Side-chain swaps in a minibinder against a Gossypium repeat protein

The target is a protein from Gossypium (cotton), annotated as a pentacotripeptide-repeat region of PRORP domain-containing protein; the sequence used here may be a single domain of it. The site is a mostly helical surface with aromatic, aliphatic and charged side chains.

Target sequence: MLASRKFPNLVTYLILLDGLCKSGKLEDALKIFRAMQNSGLELNITSYTIVIDGLCKVEHIEDAKELFHELSVNVLKPNVYTYAVVFNGFCKE

The starting design, a 92-residue minibinder: SKRERRLEVMREIALAVPEVLRAYMPPARVDRYARLVEKAYRDGDGDVLFRAGYLLIRMAKLHESPDADSPENKARVREAEAQMDRLIERYQ

Predicted complex (target, then binder):
Amino acid sequence: MLASRKFPNLVTYLILLDGLCKSGKLEDALKIFRAMQNSGLELNITSYTIVIDGLCKVEHIEDAKELFHELSVNVLKPNVYTYAVVFNGFCKE
Amino acid sequence: SKRERRLEVMREIALAVPEVLRAYMPPARVDRYARLVEKAYRDGDGDVLFRAGYLLIRMAKLHESPDADSPENKARVREAEAQMDRLIERYQ
């Protein structure tokens, strides 16, 4: 259960997500990301950008595209770093 | 086709960034950049479309940098603008 009163703050989760993605543990990062979504924790654009970047780097492009499209569903506005990640990941051959 | 879909995604992203740039530059310049993107997309010119998108993203990153007002970053913005202007002129 991730939604307890002892639930770590969002910054702690972002550090964990980034570390998992950079160490190649993308499956674990995705599990944590989805658990955060389902717990009602408000994810920010940074958490999405970290996971999208990780997906692009291991060439899981279709998963990255799906997550990028989730941004509009969740009314999250991409920032310039988000656009840089997706432009390099989706549009490079 | 895969190439056509990639061009469509490049257009979508490259047009979103000019909306960010509207906070930092005159509307006429933003509109010039958007027209290049649309023309490159219509022509199927993935190379020009990618170069335009890259420069637009670079300008947006520089403007949103904490050091945006430094002489070094202002010079980098002007260089990116100059590269965009050359791209527009060569493409017309």
């Amino acid at each position: 259960m991730l939604a307890s009163r002892k639930f770590p703050n969002l910054v702690t989760y972002l550090i964990l997500l980034d570390g998992l993605c950079k160490s190649g543990k993308l499956e674990d990062a995705l599990k944590i990301f989805r658990a955060m979504q389902n717990s009602g924790l408000e994810l920010n654009i940074t958490s999405y950008t970290i996971v999208i970047d990780g997906l692009c780097k291991v060439e899981h492009i279709e998963d990255a595209k799906e997550l990028f499209h989730e941004l509009s569903v969740n009314v999250l506005k991409p920032n310039v770093y988000t656009y840089a990640v997706v432009f390099n990941g989706f549009c490079k051959e | 086709s895969k190439r056509e879909r990639r061009l469509e995604v490049m257009r979508e992203i490259a047009l979103a960034v000019p909306e960010v740039l509207r906070a930092y530059m005159p509307p006429a310049r933003v509109d010039r950049y958007a027209r290049l993107v649309e023309k490159a997309y219509r022509d199927g010119d993935g190379d020009v479309l990618f170069r335009a998108g890259y420069l637009l993203i670079r300008m947006a990153k520089l403007h949103e940098s904490p050091d945006a007002d430094s002489p070094e970053n202002k010079a980098r913005v002007r260089e990116a603008e100059a590269q965009m202007d050359r791209l527009i002129e060569r493409y017309q």

All structures and binding effects here are computed rather than measured, so however believable they look, they remain predictions. Each round makes one or two swaps in the parent, the best binder so far. The first parent is the starting design, which has no reliably predicted position on the target.

For a quick first check, is V9E/A60R a predicted gain, loss or wash? A loss. The swaps put charges in place of small nonpolar side chains on binder helices 1 and 3. Neither design docks convincingly, so contacts cannot say which swap is responsible, and the parent stays.

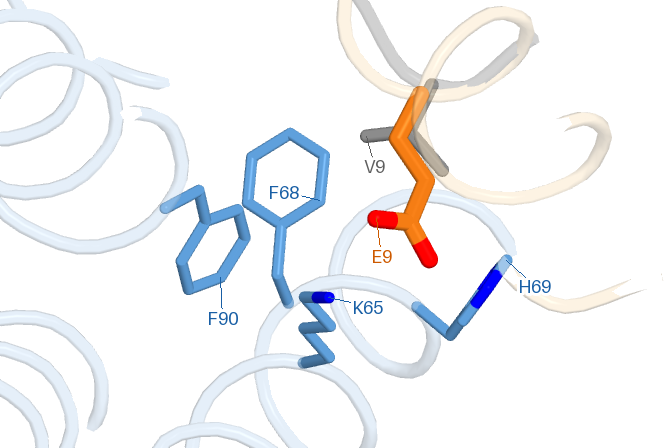
V9E near target K65, F68, H69 and F90, with the old binder overlaid on the new pose; the old side chain is gray, the new one orange and target residues blue. The close-ups each come from a single predicted structure, whose polar contacts are dashed; only those that persist from model to model count as bonds in the text.

Is the A60F variant predicted to be a poorer binder than the parent? Yes, a poorer one. A methyl group on helix 3 becomes a bulky aromatic side chain, but with the binding geometry uncertain, the cause remains open.

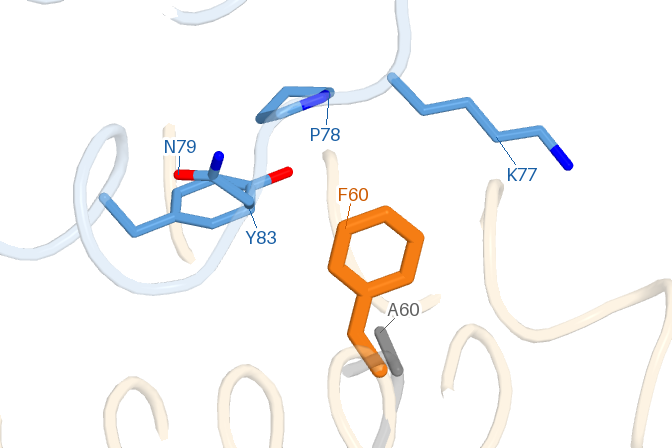
A60F beside target K77, P78, N79 and Y83, with the old binder overlaid on the new pose.

How does G53Q look for binding? Poor; predicted binding deteriorates. Glutamine adds a polar side chain to helix 3 where glycine has none. There is no dependable pose to explain the loss, and the binder keeps G53.

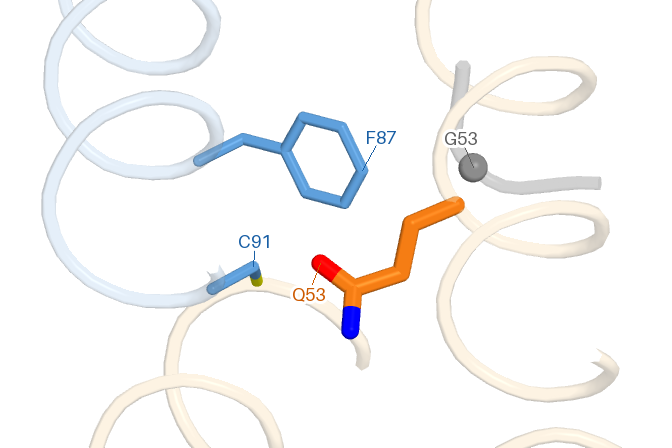
G53Q with target F87 and C91.

Is it true that K61F would leave binding unaffected? No, binding is expected to drop. Helix 3 trades a flexible, positive side chain for a hydrophobic ring, and the binder still finds no clear seat on the target. The swap is set aside.

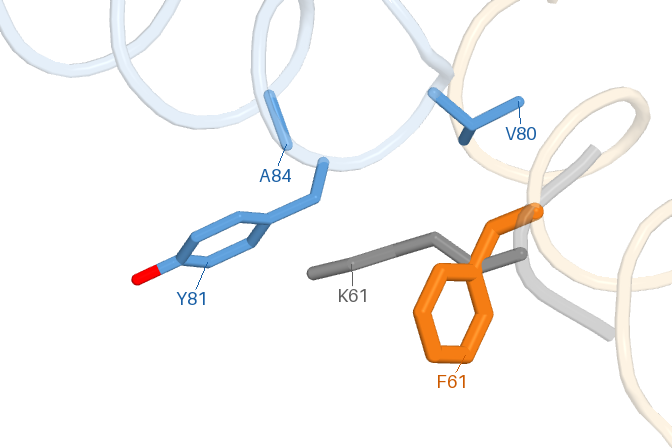
K61F with target V80, Y81 and A84.

Frankly, is K61F/E64W bad news for binding? Yes, modelled binding suffers. Two charged residues on helix 3 turn aromatic, and the placement remains unresolved. Since K61F also loses alone, all that can be said of E64W is that it fails to rescue it.

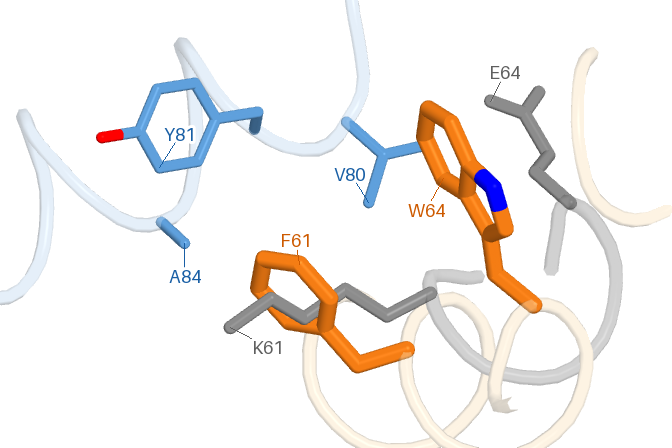
K61F/E64W near target V80, Y81 and A84.

In the model, does K2Y/R6V tighten or loosen the complex? It loosens it. The pair removes two positive charges from the beginning of helix 1. Neither design offers trustworthy contacts to compare, so the starting design remains the parent.

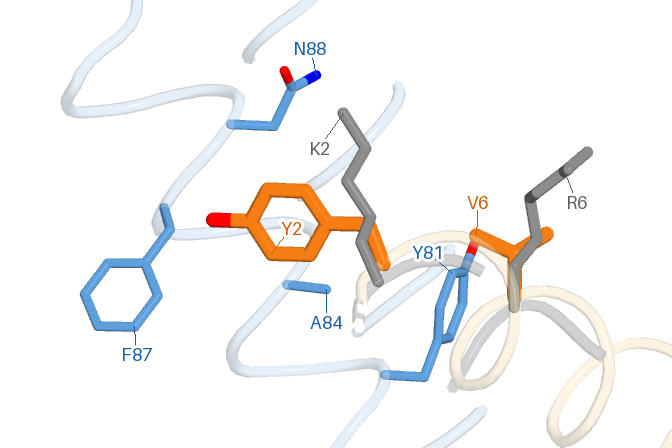
K2Y/R6V with target Y81, A84, F87 and N88, with the old binder overlaid on the new pose.

Is R5I a gain, a loss or a wash? A large predicted gain. Where the parent has no settled position, the variant docks with confidence, and the binder's new I5 on helix 1 rests against target I61, E62 and K65. Isoleucine probably suits the nonpolar surface formed by I61 and the carbon stems of the two charged residues, while arginine may be repelled by K65. R5I is carried forward.

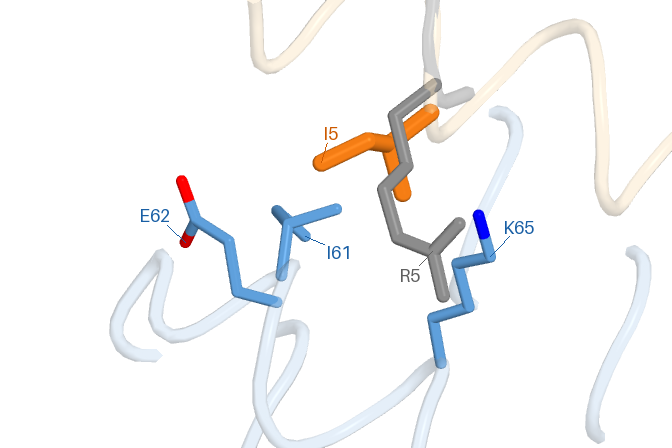
R5I among target I61, E62 and K65, with the old binder overlaid on the new pose.

Does R6H make a poorer binder than this new parent? Yes, a far poorer one in the prediction. The binder's R6 forms a salt bridge with target E59, lies against I61 and F90, and hydrogen bonds to the backbone of G89, F90 and K92. With histidine, the pose becomes uncertain. Shorter and mostly uncharged, it probably cannot reproduce that network, and R6 stays.

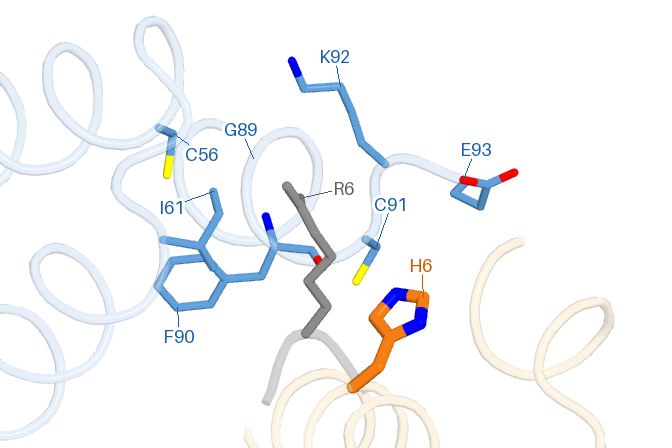
R6H with target I61, G89, F90, K92 and their neighbors.

What is the binding outlook for I57R? Very poor; computed binding falls steeply. On helix 3, the binder's I57 touches target A84 and F87, whereas arginine touches A84 and V85. Contacts shift elsewhere too: binder E12, F50 and K61 leave target H69, F87 and V80, respectively, while binder K2 gains a salt bridge to target E59 and binder Y24 and V37 reach target V80 and F87. A charge on this nonpolar patch seems to force a less favorable fit.

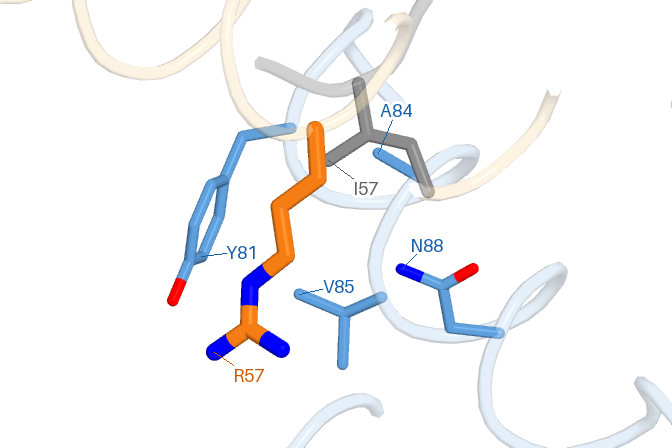
I57R near target Y81, A84, V85 and N88, with the old binder overlaid on the new pose.

Would R6V/I13Y leave binding as it is? No, predicted binding drops sharply, and the binder can no longer be placed reliably. Valine cannot supply the salt bridge or side-chain hydrogen bonds of binder R6. The binder's I13 nestles among target F68, Y83, V86 and F87, where tyrosine may be too large or too polar. Either swap could account for the loss.

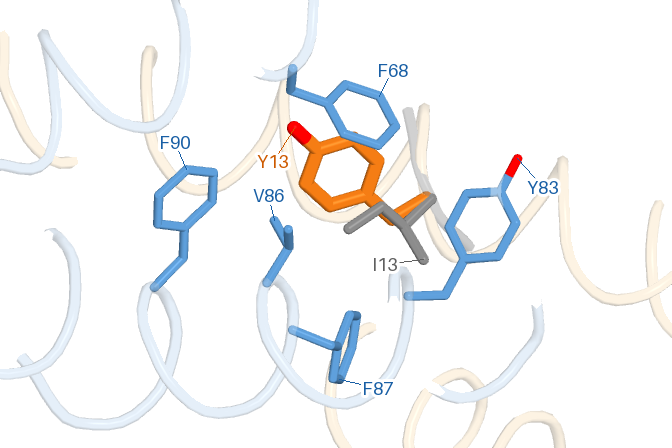
I13Y among target F68, Y83, V86, F87 and F90.

Does D47R/F50A spell trouble for binding? No, it is good news: predicted binding rises. Both swaps are on helix 3. Binder position 47 makes no lasting target contact with either side chain, while the ring of binder F50 leans on target F87 and C91, which alanine only grazes. These contacts do not explain the gain. Less crowding or a more favorable charge might, but neither swap is tested alone. Both join R5I in the parent.

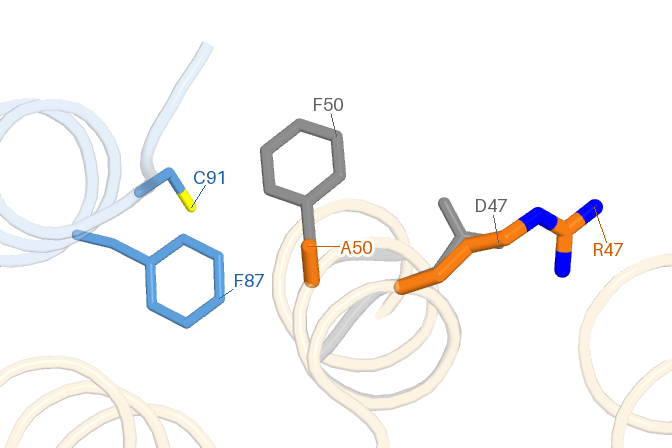
D47R/F50A with target F87 and C91.

Does I5W/A16L tighten or loosen the modelled complex? It loosens it greatly. In the parent, binder I5 fits against target I61, E62 and K65, and binder A16 against target Y83; the variant has no dependable pose. Both swaps add bulk to the contact face of helix 1, so crowding at either spot is a reasonable guess.

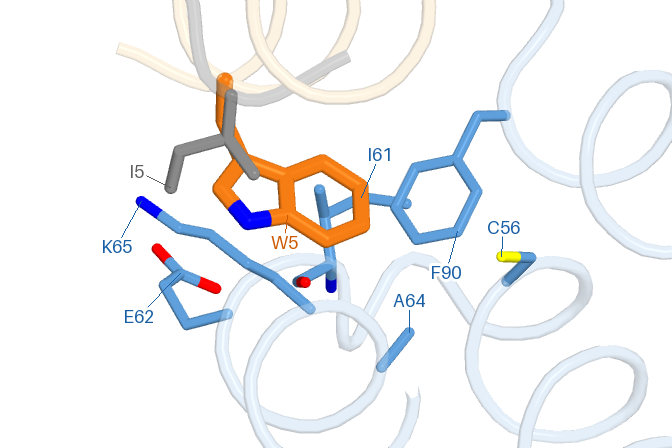
I5W near target I61, E62, K65 and F90, with the variant overlaid on the parent's pose.

Gain, loss or wash for M10I/E12L? A large computed loss. At binder position 10, isoleucine meets the same target residues as methionine: F87, F90 and C91. The binder's E12 touches and hydrogen bonds to target H69, whereas leucine there holds no steady contact. The missing bond is a natural suspect, although a branched side chain at position 10 could also fit less well. Neither swap is kept.

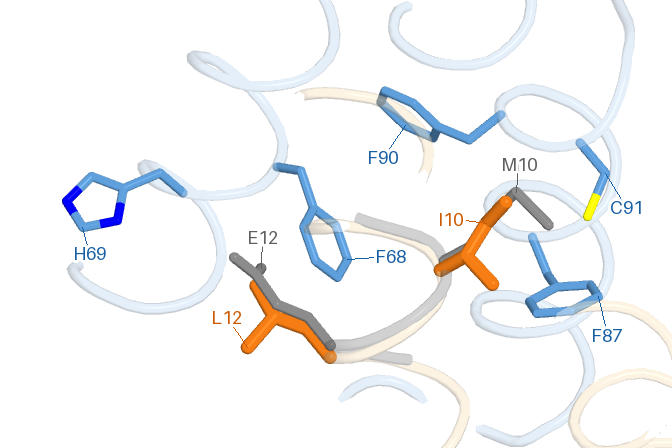
M10I/E12L with target F68, H69, F87, F90 and C91.

Is the V20I variant a weaker binder than the parent? No, it is predicted to be about equivalent. The binder's V20 on helix 1 has no consistent partner, while the longer isoleucine reaches target V80 and Y83. Meanwhile, binder K2 loses touch with target I61. The changes may offset each other, and the parent stands.

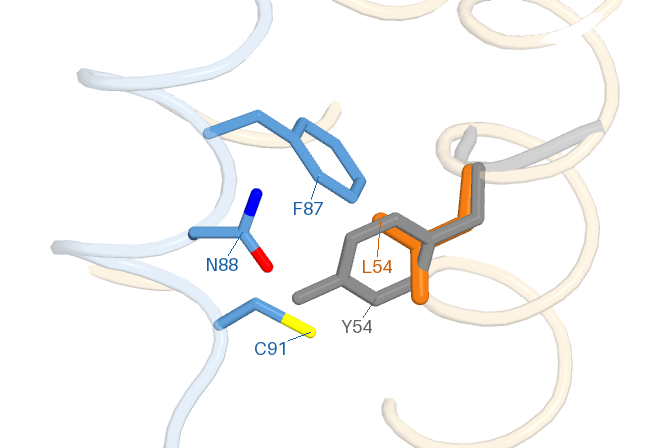
V20I beside target V80 and Y83.

How does Y54L look for binding? Unremarkable, with predicted binding about unchanged. The binder's Y54 on helix 3 only brushes target F87, and leucine settles against it more fully. That added contact apparently counts for little, and the swap is not adopted.

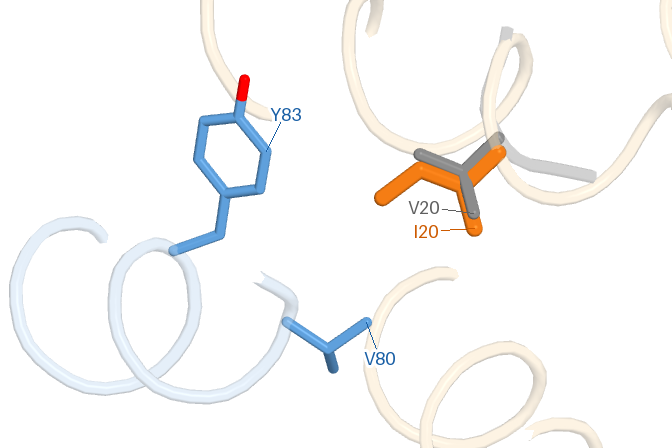
Y54L with target F87, N88 and C91.

Is it true that G53P/A60Y makes no difference to binding? No, modelled binding declines. Proline presses on target F87, which glycine scarcely reaches, and tyrosine adds target Y81 to alanine's contact with V80. Binder V20 and L21 also gain contacts, but binder K2, I57 and K61 lose target I61, F87 and V80, respectively. Proline may distort helix 3, or tyrosine may nudge the binder aside. The parent is unchanged.

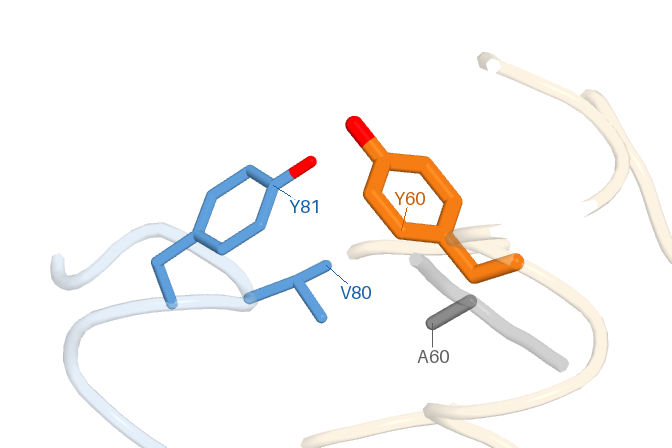
A60Y beside target V80 and Y81.

Plainly put, is Y54K/K61L bad news for binding? No, the prediction is neutral. Lysine at binder position 54 lies against target F87 more fully than tyrosine does, while leucine at binder position 61 keeps target V80 but gives up Y81. Both positions may tolerate some change, or the effects may cancel. The pair is not carried forward.

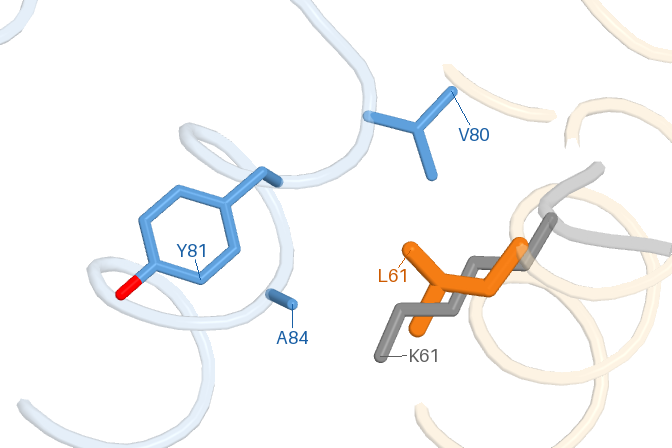
K61L with target V80, Y81 and A84.

In the model, is the complex tighter or looser with G53Q/K61N? Much looser, with no well-defined pose. The binder's G53 skims target F87, so glutamine may lack room, which would also fit its earlier loss alone. Asparagine lacks the long carbon stem that binder K61 can lay against target V80 and Y81. The share of each swap is unknown.

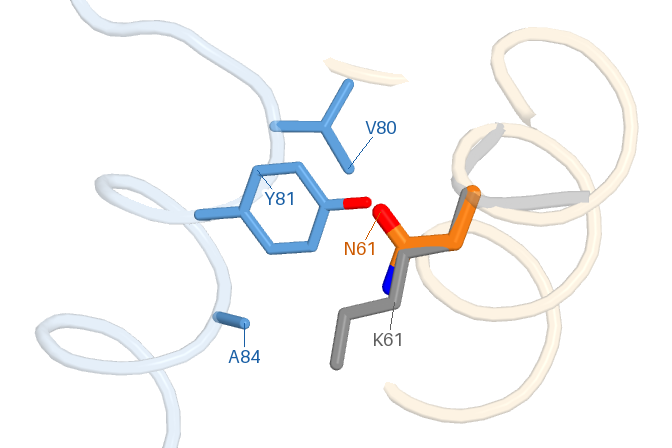
K61N near target V80, Y81 and A84, with the variant overlaid on the parent's pose.

Does E8G/I13R come out as a gain, a loss or a wash? A heavy predicted loss, and the docking becomes uncertain. Glycine removes the salt bridge from binder E8 to target K65 and may destabilize helix 1. Arginine brings a charge to where binder I13 meets target F68, Y83, V86 and F87. Either could be costly, and the parent is retained.

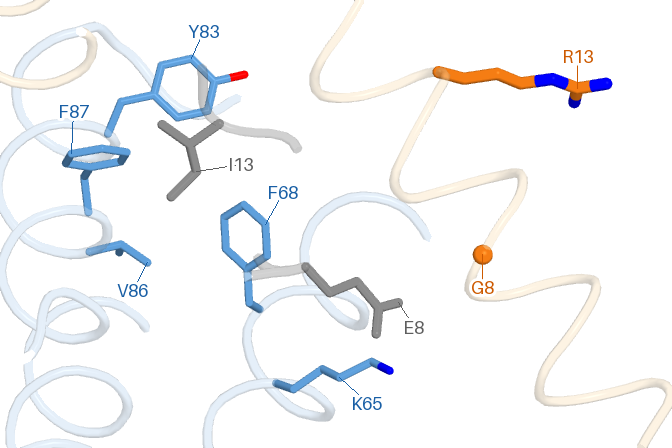
E8G/I13R with target K65, F68, Y83, V86 and F87, with the variant overlaid on the parent's pose.

The best design overall is R5I/D47R/F50A, which has a confidently modelled interface and is predicted to bind far better than the start.

Its sequence: SKREIRLEVMREIALAVPEVLRAYMPPARVDRYARLVEKAYRDGDGRVLARAGYLLIRMAKLHESPDADSPENKARVREAEAQMDRLIERYQ

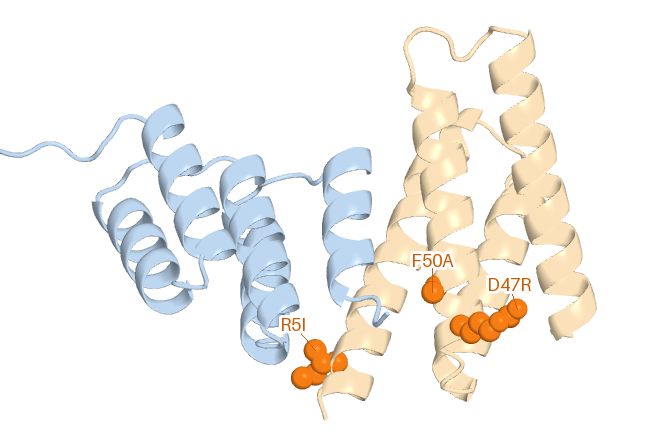
The whole final complex, with the target pale blue, the binder pale orange and the R5I/D47R/F50A side chains as orange spheres.

The predictions favor a binder whose helix 1 carries most of the interface. Single swaps support a medium-sized hydrophobic side chain at binder position 5, against target I61, E62 and K65, and arginine at position 6, reaching target E59 and the backbone of F90. Binder V9, M10, I13, A16 and V17 cover the aromatic patch of target F68, Y83, F87 and F90 with nonpolar side chains, while binder E8 and E12 pair with target K65 and H69. The case for these rests on contacts and, for most, paired swaps, so it is less certain.

On helix 3, the predictions favor hydrophobic I57 against target A84 and F87, a small A60 beside target V80, glycine at position 53, and R47 and A50 taken together. Binder positions 20 and 54 accept the swaps tried without clear benefit. The changes to avoid are new charges on the nonpolar patch, extra bulk where the fit is already close, and loss of the polar links from helix 1. An added contact alone is no assurance of better predicted binding.